The target is a PTS EIIA type-1 domain-containing protein from the Terrabacteria group.

Target sequence: MKVSYVAPIKGEHLDISLAPDETFREGLLGPGFVIYPKDHQVYAPIDGKISLLFPTHHAIAITDAHGLNILIHVGFGTVDLKGEGFTVHKKLHDDVKQGDLILSFDYAFLREHAFSLATAVVFLQKKVLTIIDQKEINQYTHMTLNIE

Starting minibinder: QEEEEEEEVEVFILLLKIFFRELVKDAKKNGKDIKKLKAEFRKKAKEMLKQFNFSPETAKKVRDKFEHIIHKV

Predicted complex (target, then binder):
Amino acid sequence: MKVSYVAPIKGEHLDISLAPDETFREGLLGPGFVIYPKDHQVYAPIDGKISLLFPTHHAIAITDAHGLNILIHVGFGTVDLKGEGFTVHKKLHDDVKQGDLILSFDYAFLREHAFSLATAVVFLQKKVLTIIDQKEINQYTHMTLNIE
Amino acid sequence: QEEEEEEEVEVFILLLKIFFRELVKDAKKNGKDIKKLKAEFRKKAKEMLKQFNFSPETAKKVRDKFEHIIHKV
């Protein structure tokens, strides 16, 4: 299935196997990326609906019209912050378009208190991700993905 | 319609497992009591469950599944 994807945050996309957290690094959740952020604002990478907001505000799930589930997980060692440093800009079940602002975080606060600022983007329950095309537009990575 | 709800349940359970693993790691790092960890997870899992509009029957299945997840710890 082909997916139009825009980076949810500025930063280099690395394979999820390079995540600083074993749960994500192992790839059992699905394929994806880890991004070390160069900004503090997080945008919807696809069109869809907000399908889950973690109570600690560090992670959001978006579900597209085809049932594709994307988890955006900001930082590691952030659950113990209990939502401090995060601002959620969307409500559960809101429709989002690619590029809509969904989450912001206090970069300095997270840098001081989190284990890592790395942001994981995981295509849940999928097995294979292939980058068909990639380009940079205004410092954001745009990709066409094939996801199986 | 039942197939779509079952798929939604599976994704929700996966998200609960991610969250629970994070709470377990936090508890080990900070020396938290396992009983307090389980109580915290139950409270947060109920908050996450309220985000979905599952039928009462499906919500019961989901609650049974996260109790099973907790029991393994």
């Amino acid at each position: 299935m082909k997916v139009s994807y825009v980076a949810p945050i500025k930063g280099e996309h690395l394979d999820i196997s390079l995540a600083p957290d074993e749960t994500f690094r192992e790839g059992l959740l699905g394929p994806g990326f880890v991004i070390y952020p160069k900004d503090h604002q997080v945008y919807a990478p696809i069109d869809g609906k907000i399908s889950l907001l973690f109570p600690t505000h560090h992670a959001i799930a978006i579900t597209d019209a085809h049932g594709l589930n994307i988890l955006i997980h900001v930082g590691f060692g952030t659950v113990d912050l209990k939502g401090e440093g995060f601002t959620v800009h969307k409500k559960l079940h809101d429709d989002v378009k690619q590029g809509d602002l969904i989450l912001s975080f206090d970069y300095a606060f997270l840098r001081e208190h989190a284990f890592s600022l790395a942001t994981a983007v995981v295509f849940l329950q999928k097995k294979v991700l292939t980058i068909i095309d990639q380009k940079e537009i205004n410092q954001y990575t745009h990709m066409t993905l094939n996801i199986e | 319609q039942e197939e779509e709800e079952e798929e939604e349940v599976e994704v929700f359970i996966l998200l609960l497992k991610i969250f629970f693993r994070e709470l377990v790691k936090d508890a080990k790092k900070n020396g938290k009591d396992i009983k307090k960890l389980k109580a915290e997870f139950r409270k947060k899992a109920k908050e996450m469950l309220k985000q979905f509009n599952f039928s009462p029957e499906t919500a019961k299945k989901v609650r049974d599944k996260f109790e099973h997840i907790i029991h393994k710890v």

All structures and binding effects described here come from computation rather than experiment.

The first variant combines M48E and Q51L, and ranks far below the starting design, which remains the template. In the binder's helix 2, M48 lies against target L52, F54 and P55, while Q51 hydrogen-bonds to the backbone of target L53. The variant cannot be placed reliably. A charge on that greasy patch and a lost hydrogen bond are both plausible causes.

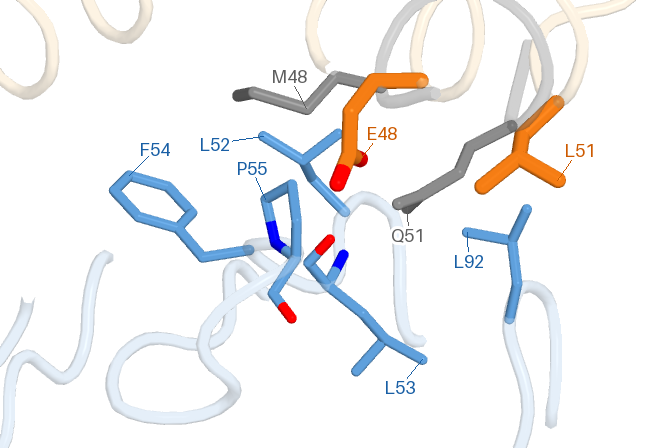
M48E and Q51L laid onto the earlier pose near target L52, L53 and F54, with old side chains gray, new ones orange and target residues blue. These views use one predicted model apiece and draw its polar contacts as dashes; the description keeps to bonds found in a majority of the models.

K29I is predicted to be tolerated, with no real change in rank, so the template stands. Neither lysine nor isoleucine holds a steady contact from this helix 1 position, which probably explains the indifference.

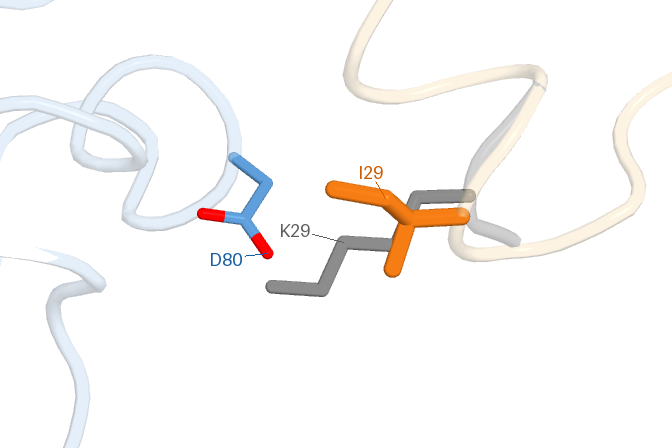
K29I beside target D80.

With F19E and Q51W, the modelled interaction gets much weaker. Binder F19, on helix 1, normally nestles among target F54, P55, T56 and V79, where burying a carboxylate should be costly. Tryptophan also removes the amide at binder position 51. No convincing binding mode emerges, and either swap could be responsible.

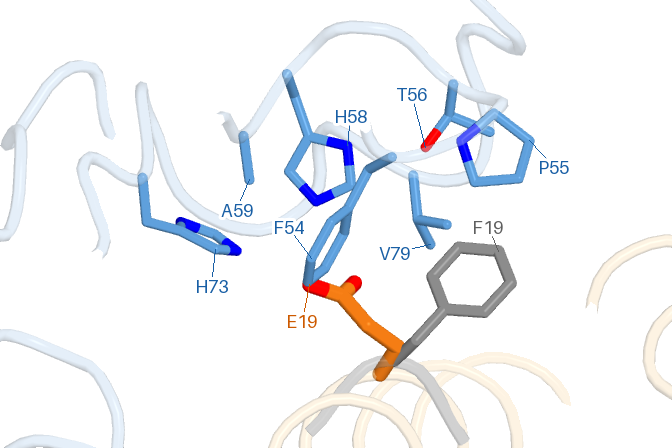
F19E laid onto the earlier pose among target F54, P55, T56 and V79.

Pairing R21F with Q51L ranks far lower. In the template, R21 on helix 1 hydrogen-bonds to target T23, so both swaps replace a hydrogen-bonding side chain with a hydrocarbon. The variant's placement is too uncertain to interpret. Suspicion gathers around binder Q51, although these pairs do not isolate it.

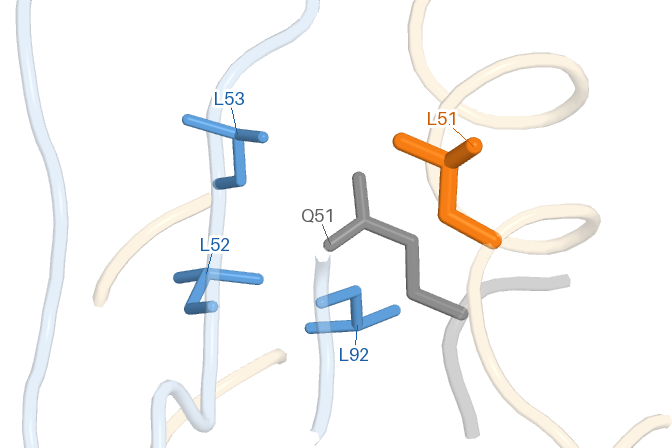
Q51L with target L52, L53 and L92.

On its own, F19M ranks lower. Methionine only grazes target F54, T56 and V79, and the binder shifts, with its L15 leaving target L52. I infer that a flexible chain seats helix 1 less well than the broad, rigid ring.

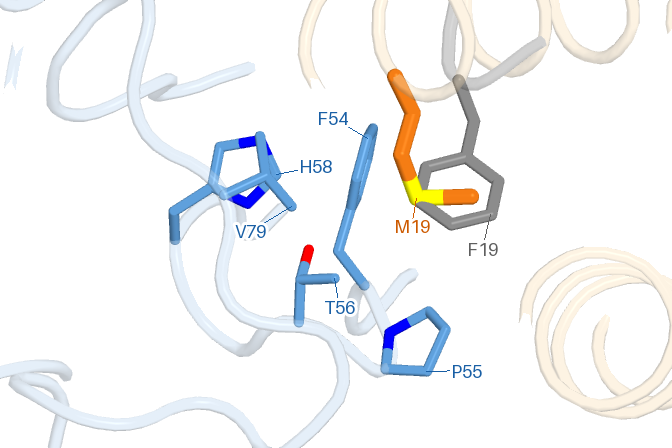
F19M with target F54, P55, T56 and V79.

D26A is predicted to be advantageous and enters the template. The aspartate on helix 1 sits close to target D80, putting negative charges side by side. Alanine still touches D80, so the gain probably comes from removing the repulsion while keeping the contact.

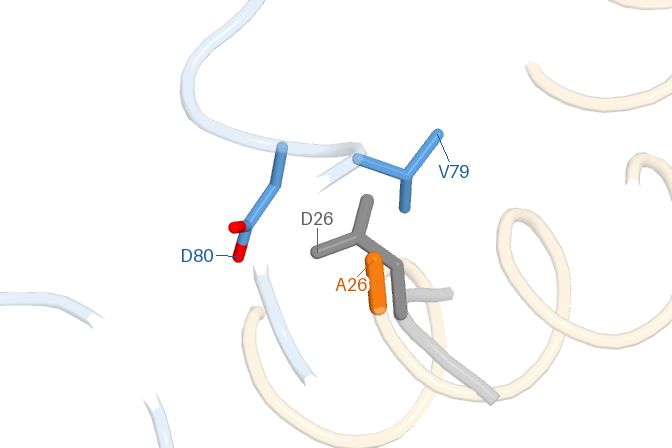
D26A next to target V79 and D80.

Against this new template, I18K with K25Q ranks far lower and yields no dependable pose. On helix 1, I18 had covered target F24 and L29, and K25 had formed a salt bridge with target D21. The pair brings a charge to a hydrophobic surface and removes a complementary one, and either could hurt.

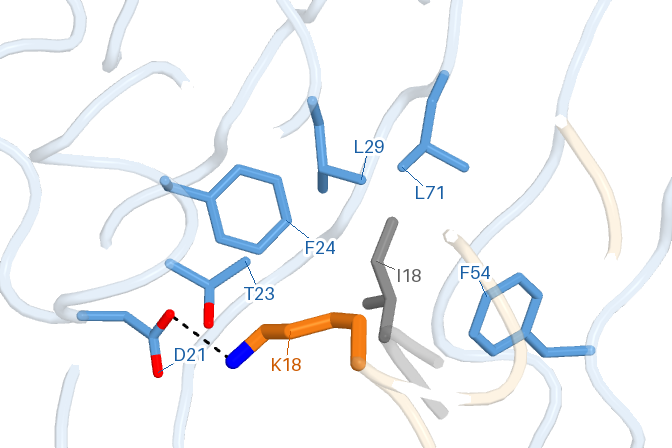
I18K near target F24, L29 and F54.

The modelled interaction gets stronger with K44Y, which is carried forward. From helix 2, lysine touches only target P55, whereas tyrosine spans P55 and T56, presumably giving that loop a broader surface to rest on. Other adjustments may contribute: binder E40 gains a salt bridge to target K82 and binder F19 reaches target H58, though binder F12 leaves target L52.

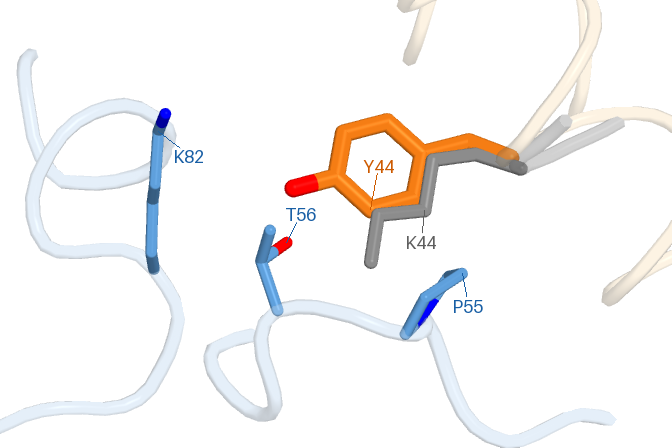
K44Y with target P55, T56 and K82.

Q1S together with F66R ranks higher, and both join the template. Neither the binder's N-terminus nor position 66 in helix 3 contacts the target steadily, before or after. Binder F12 regains target L52 and binder F19 loses target H58, but the contacts do not explain the improvement.

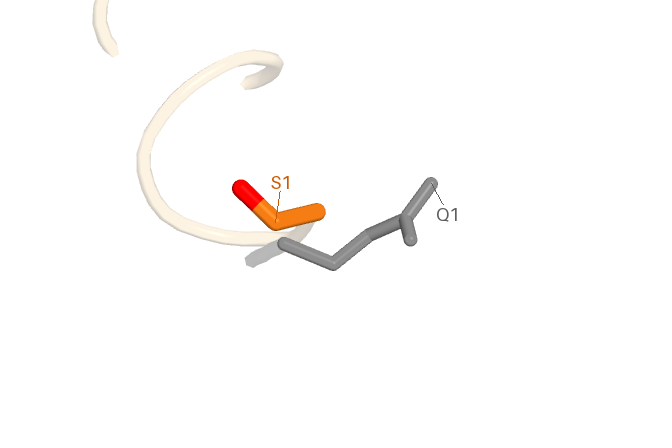
Q1S, with no target residue near enough to draw.

Combining K25L and Y44E is predicted to be damaging. Binder K25 bridges to target D21 and E22 and hydrogen-bonds to target T23, whereas leucine merely brushes D21. Glutamate at binder position 44 keeps target P55 but gives up T56. Both losses could matter, and binder R21 switching its salt bridge from target E26 to D21 apparently does not compensate.

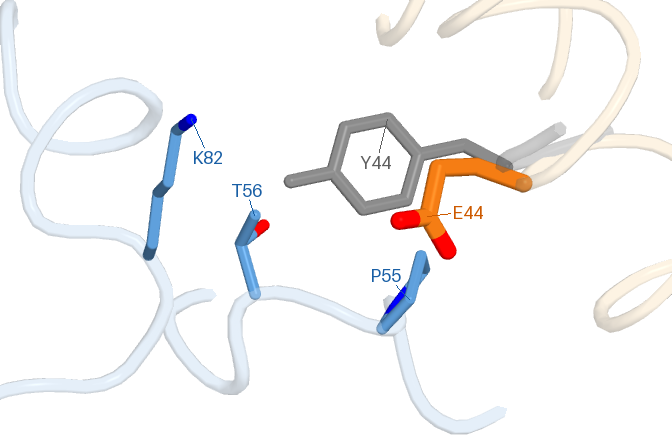
Y44E with target P55, T56 and K82.

F12L plus E22Q leaves the rank essentially unchanged, and neither helix 1 swap is kept. The leucine hardly reaches target L52. Binder E22 hydrogen-bonds to target H58 and H73; glutamine bonds to target D21 instead, while still lying against H73 and V79. The histidine hydrogen bonds therefore look replaceable, at least in this pairing.

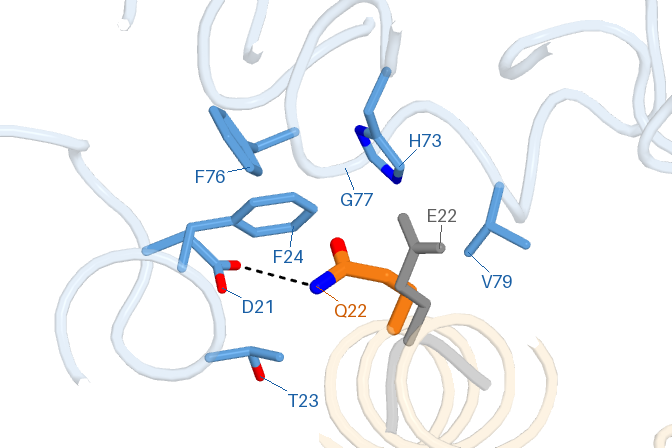
E22Q among target D21, H73 and V79.

F19L makes the modelled interaction much weaker. Of the ring's partners, target F54, P55, T56 and V79, leucine retains only F54. The binder shifts, and its V11, F12 and L14 lose their usual contacts with target N69, L52 and L124, respectively. As with methionine, hydrophobicity alone seems insufficient without phenylalanine's size and flat shape.

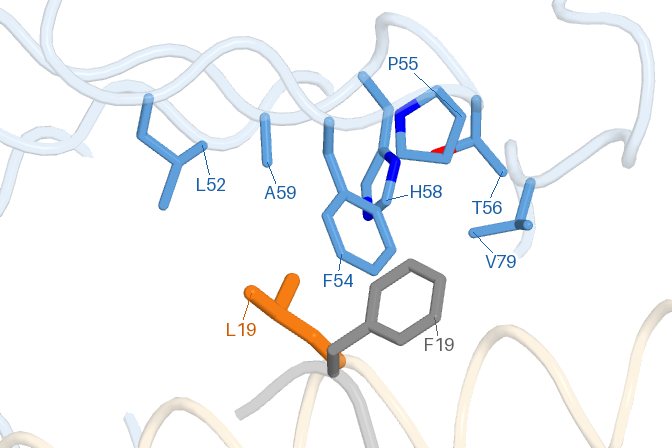
F19L with target F54, P55, T56 and V79.

The V11H variant ranks lower. Either side chain touches target N69 from helix 1, and farther along, binder K25 loses its salt bridge to target E22. A small nonpolar residue may suit this spot better, but the local contacts offer no clear reason.

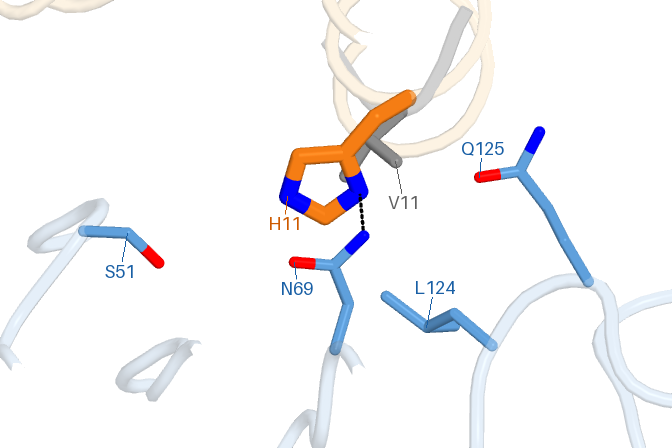
V11H near target N69, L124 and Q125.

L14I with M48Y is predicted to be severely damaging. On helix 1, position 14 trades target L29 and L124 for Q125. Tyrosine at binder position 48 keeps target L52 and hydrogen-bonds to the L53 backbone, but abandons F54 and P55. Binder R21 and K25 also lose salt bridges. Poorer hydrophobic coverage is a reasonable explanation, though I cannot assign it to one swap.

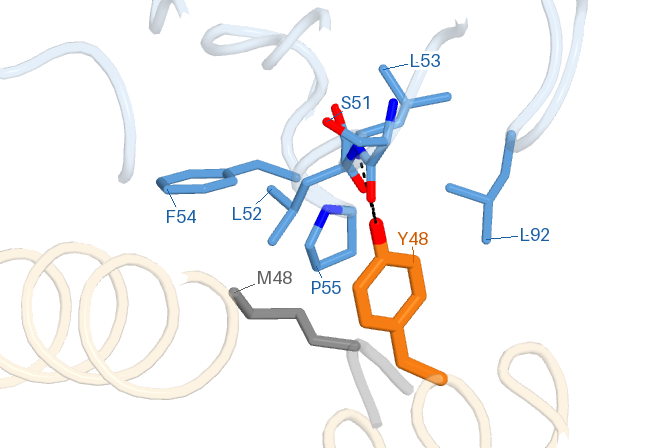
M48Y beside target L52, L53, F54 and P55.

Reversing a binder charge with E22R weakens the modelled interaction. Arginine gains a salt bridge to target D21 and a hydrogen bond to T23, while losing the bonds to H58 and H73. Glutamine lost those too without evident cost, so arginine's bulk or positive charge is the likelier problem. Consistent with crowding, binder I18 slips off target F24.

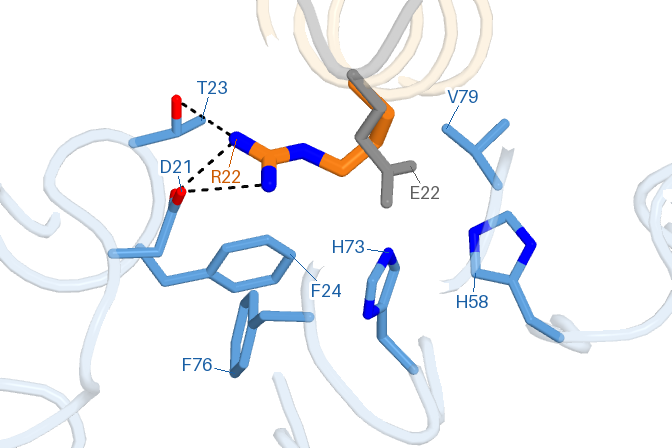
E22R among target D21, T23, H58 and H73.

Q51V alone ranks far below the template. Valine touches target S51 and L52, but no longer reaches L92, and the hydrogen bonds to the L53 backbone and H93 disappear. Contacts along binder helix 1 loosen too. Glutamine's reach and amide seem important, which fits the poor showing of the variants carrying leucine or tryptophan here.

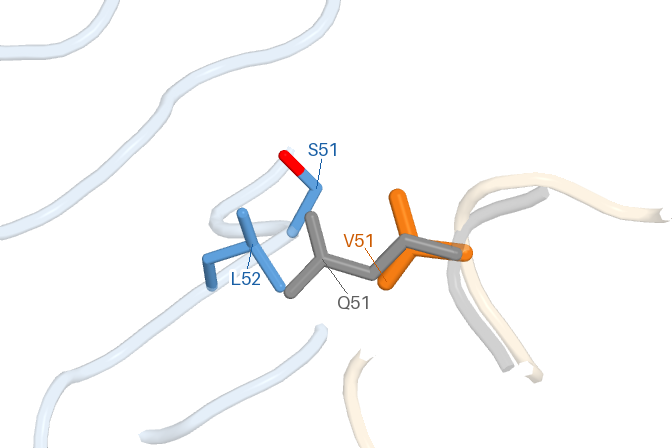
Q51V near target S51 and L52, with the old binder laid onto the new pose.

With L15V and I18L, the design ranks higher, and both helix 1 swaps are kept. Valine retains target L52 and F54 while releasing L71 and L124; leucine keeps target F24 and L29 and adds T23. Binder E10 and V11 now engage target Q125, and binder L14 moves onto target L28. The pair may let the helix settle more comfortably, but neither swap earns separate credit.

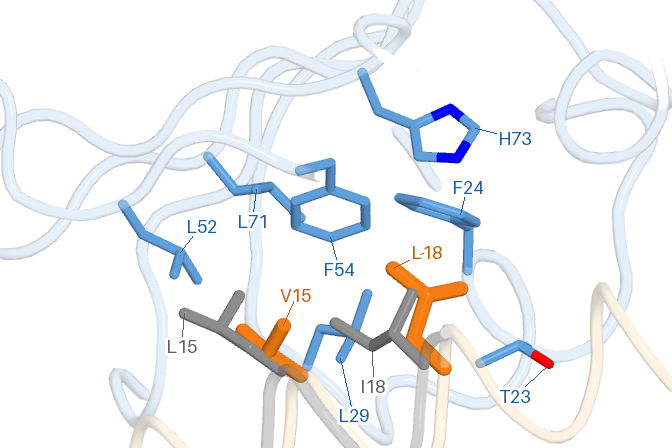
L15V and I18L with target T23, F24, L29, L52 and F54.

That variant is the best overall, ranking far above the start and giving a confidently predicted interface. It carries Q1S, L15V, I18L, D26A, K44Y and F66R.

Final sequence: SEEEEEEEVEVFILVLKLFFRELVKAAKKNGKDIKKLKAEFRKYAKEMLKQFNFSPETAKKVRDKREHIIHKV

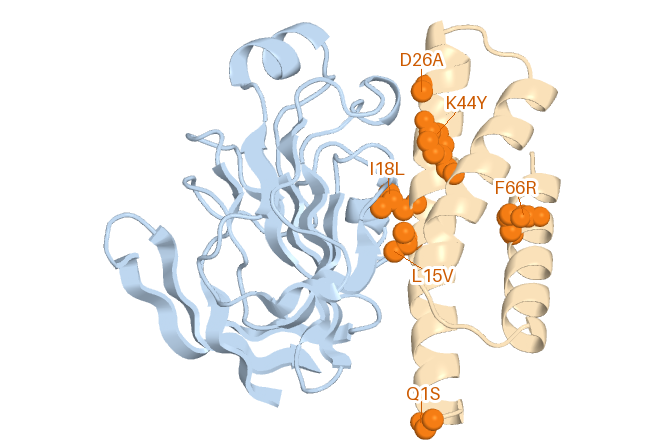
The final complex, with the target pale blue, the binder pale orange and side chains that differ from the start as orange spheres.

For this target, the predictions favor a binder that covers the hydrophobic surface around target L52, F54, P55 and V79. The clearest anchors are binder F19, whose aromatic ring neither methionine nor leucine replaces, and binder Q51, whose amide reaches the target L53 backbone. Around them, the favored binder has valine at 11, aliphatic residues at 15 and 18, and tyrosine at 44 against target P55 and T56. Methionine at 48 also looks worth keeping, although that evidence comes only from paired swaps.

Along the target's acidic rim, the predictions favor a small neutral residue at binder position 26, facing target D80. Paired swaps also suggest retaining binder R21 and K25 opposite target E26, D21 and E22. Binder position 22 appears to accept glutamate or glutamine. The changes to avoid are arginine there, histidine at 11, charges on the hydrophobic face, an acid pressed against target D80, and any loss of the ring at 19 or the amide at 51.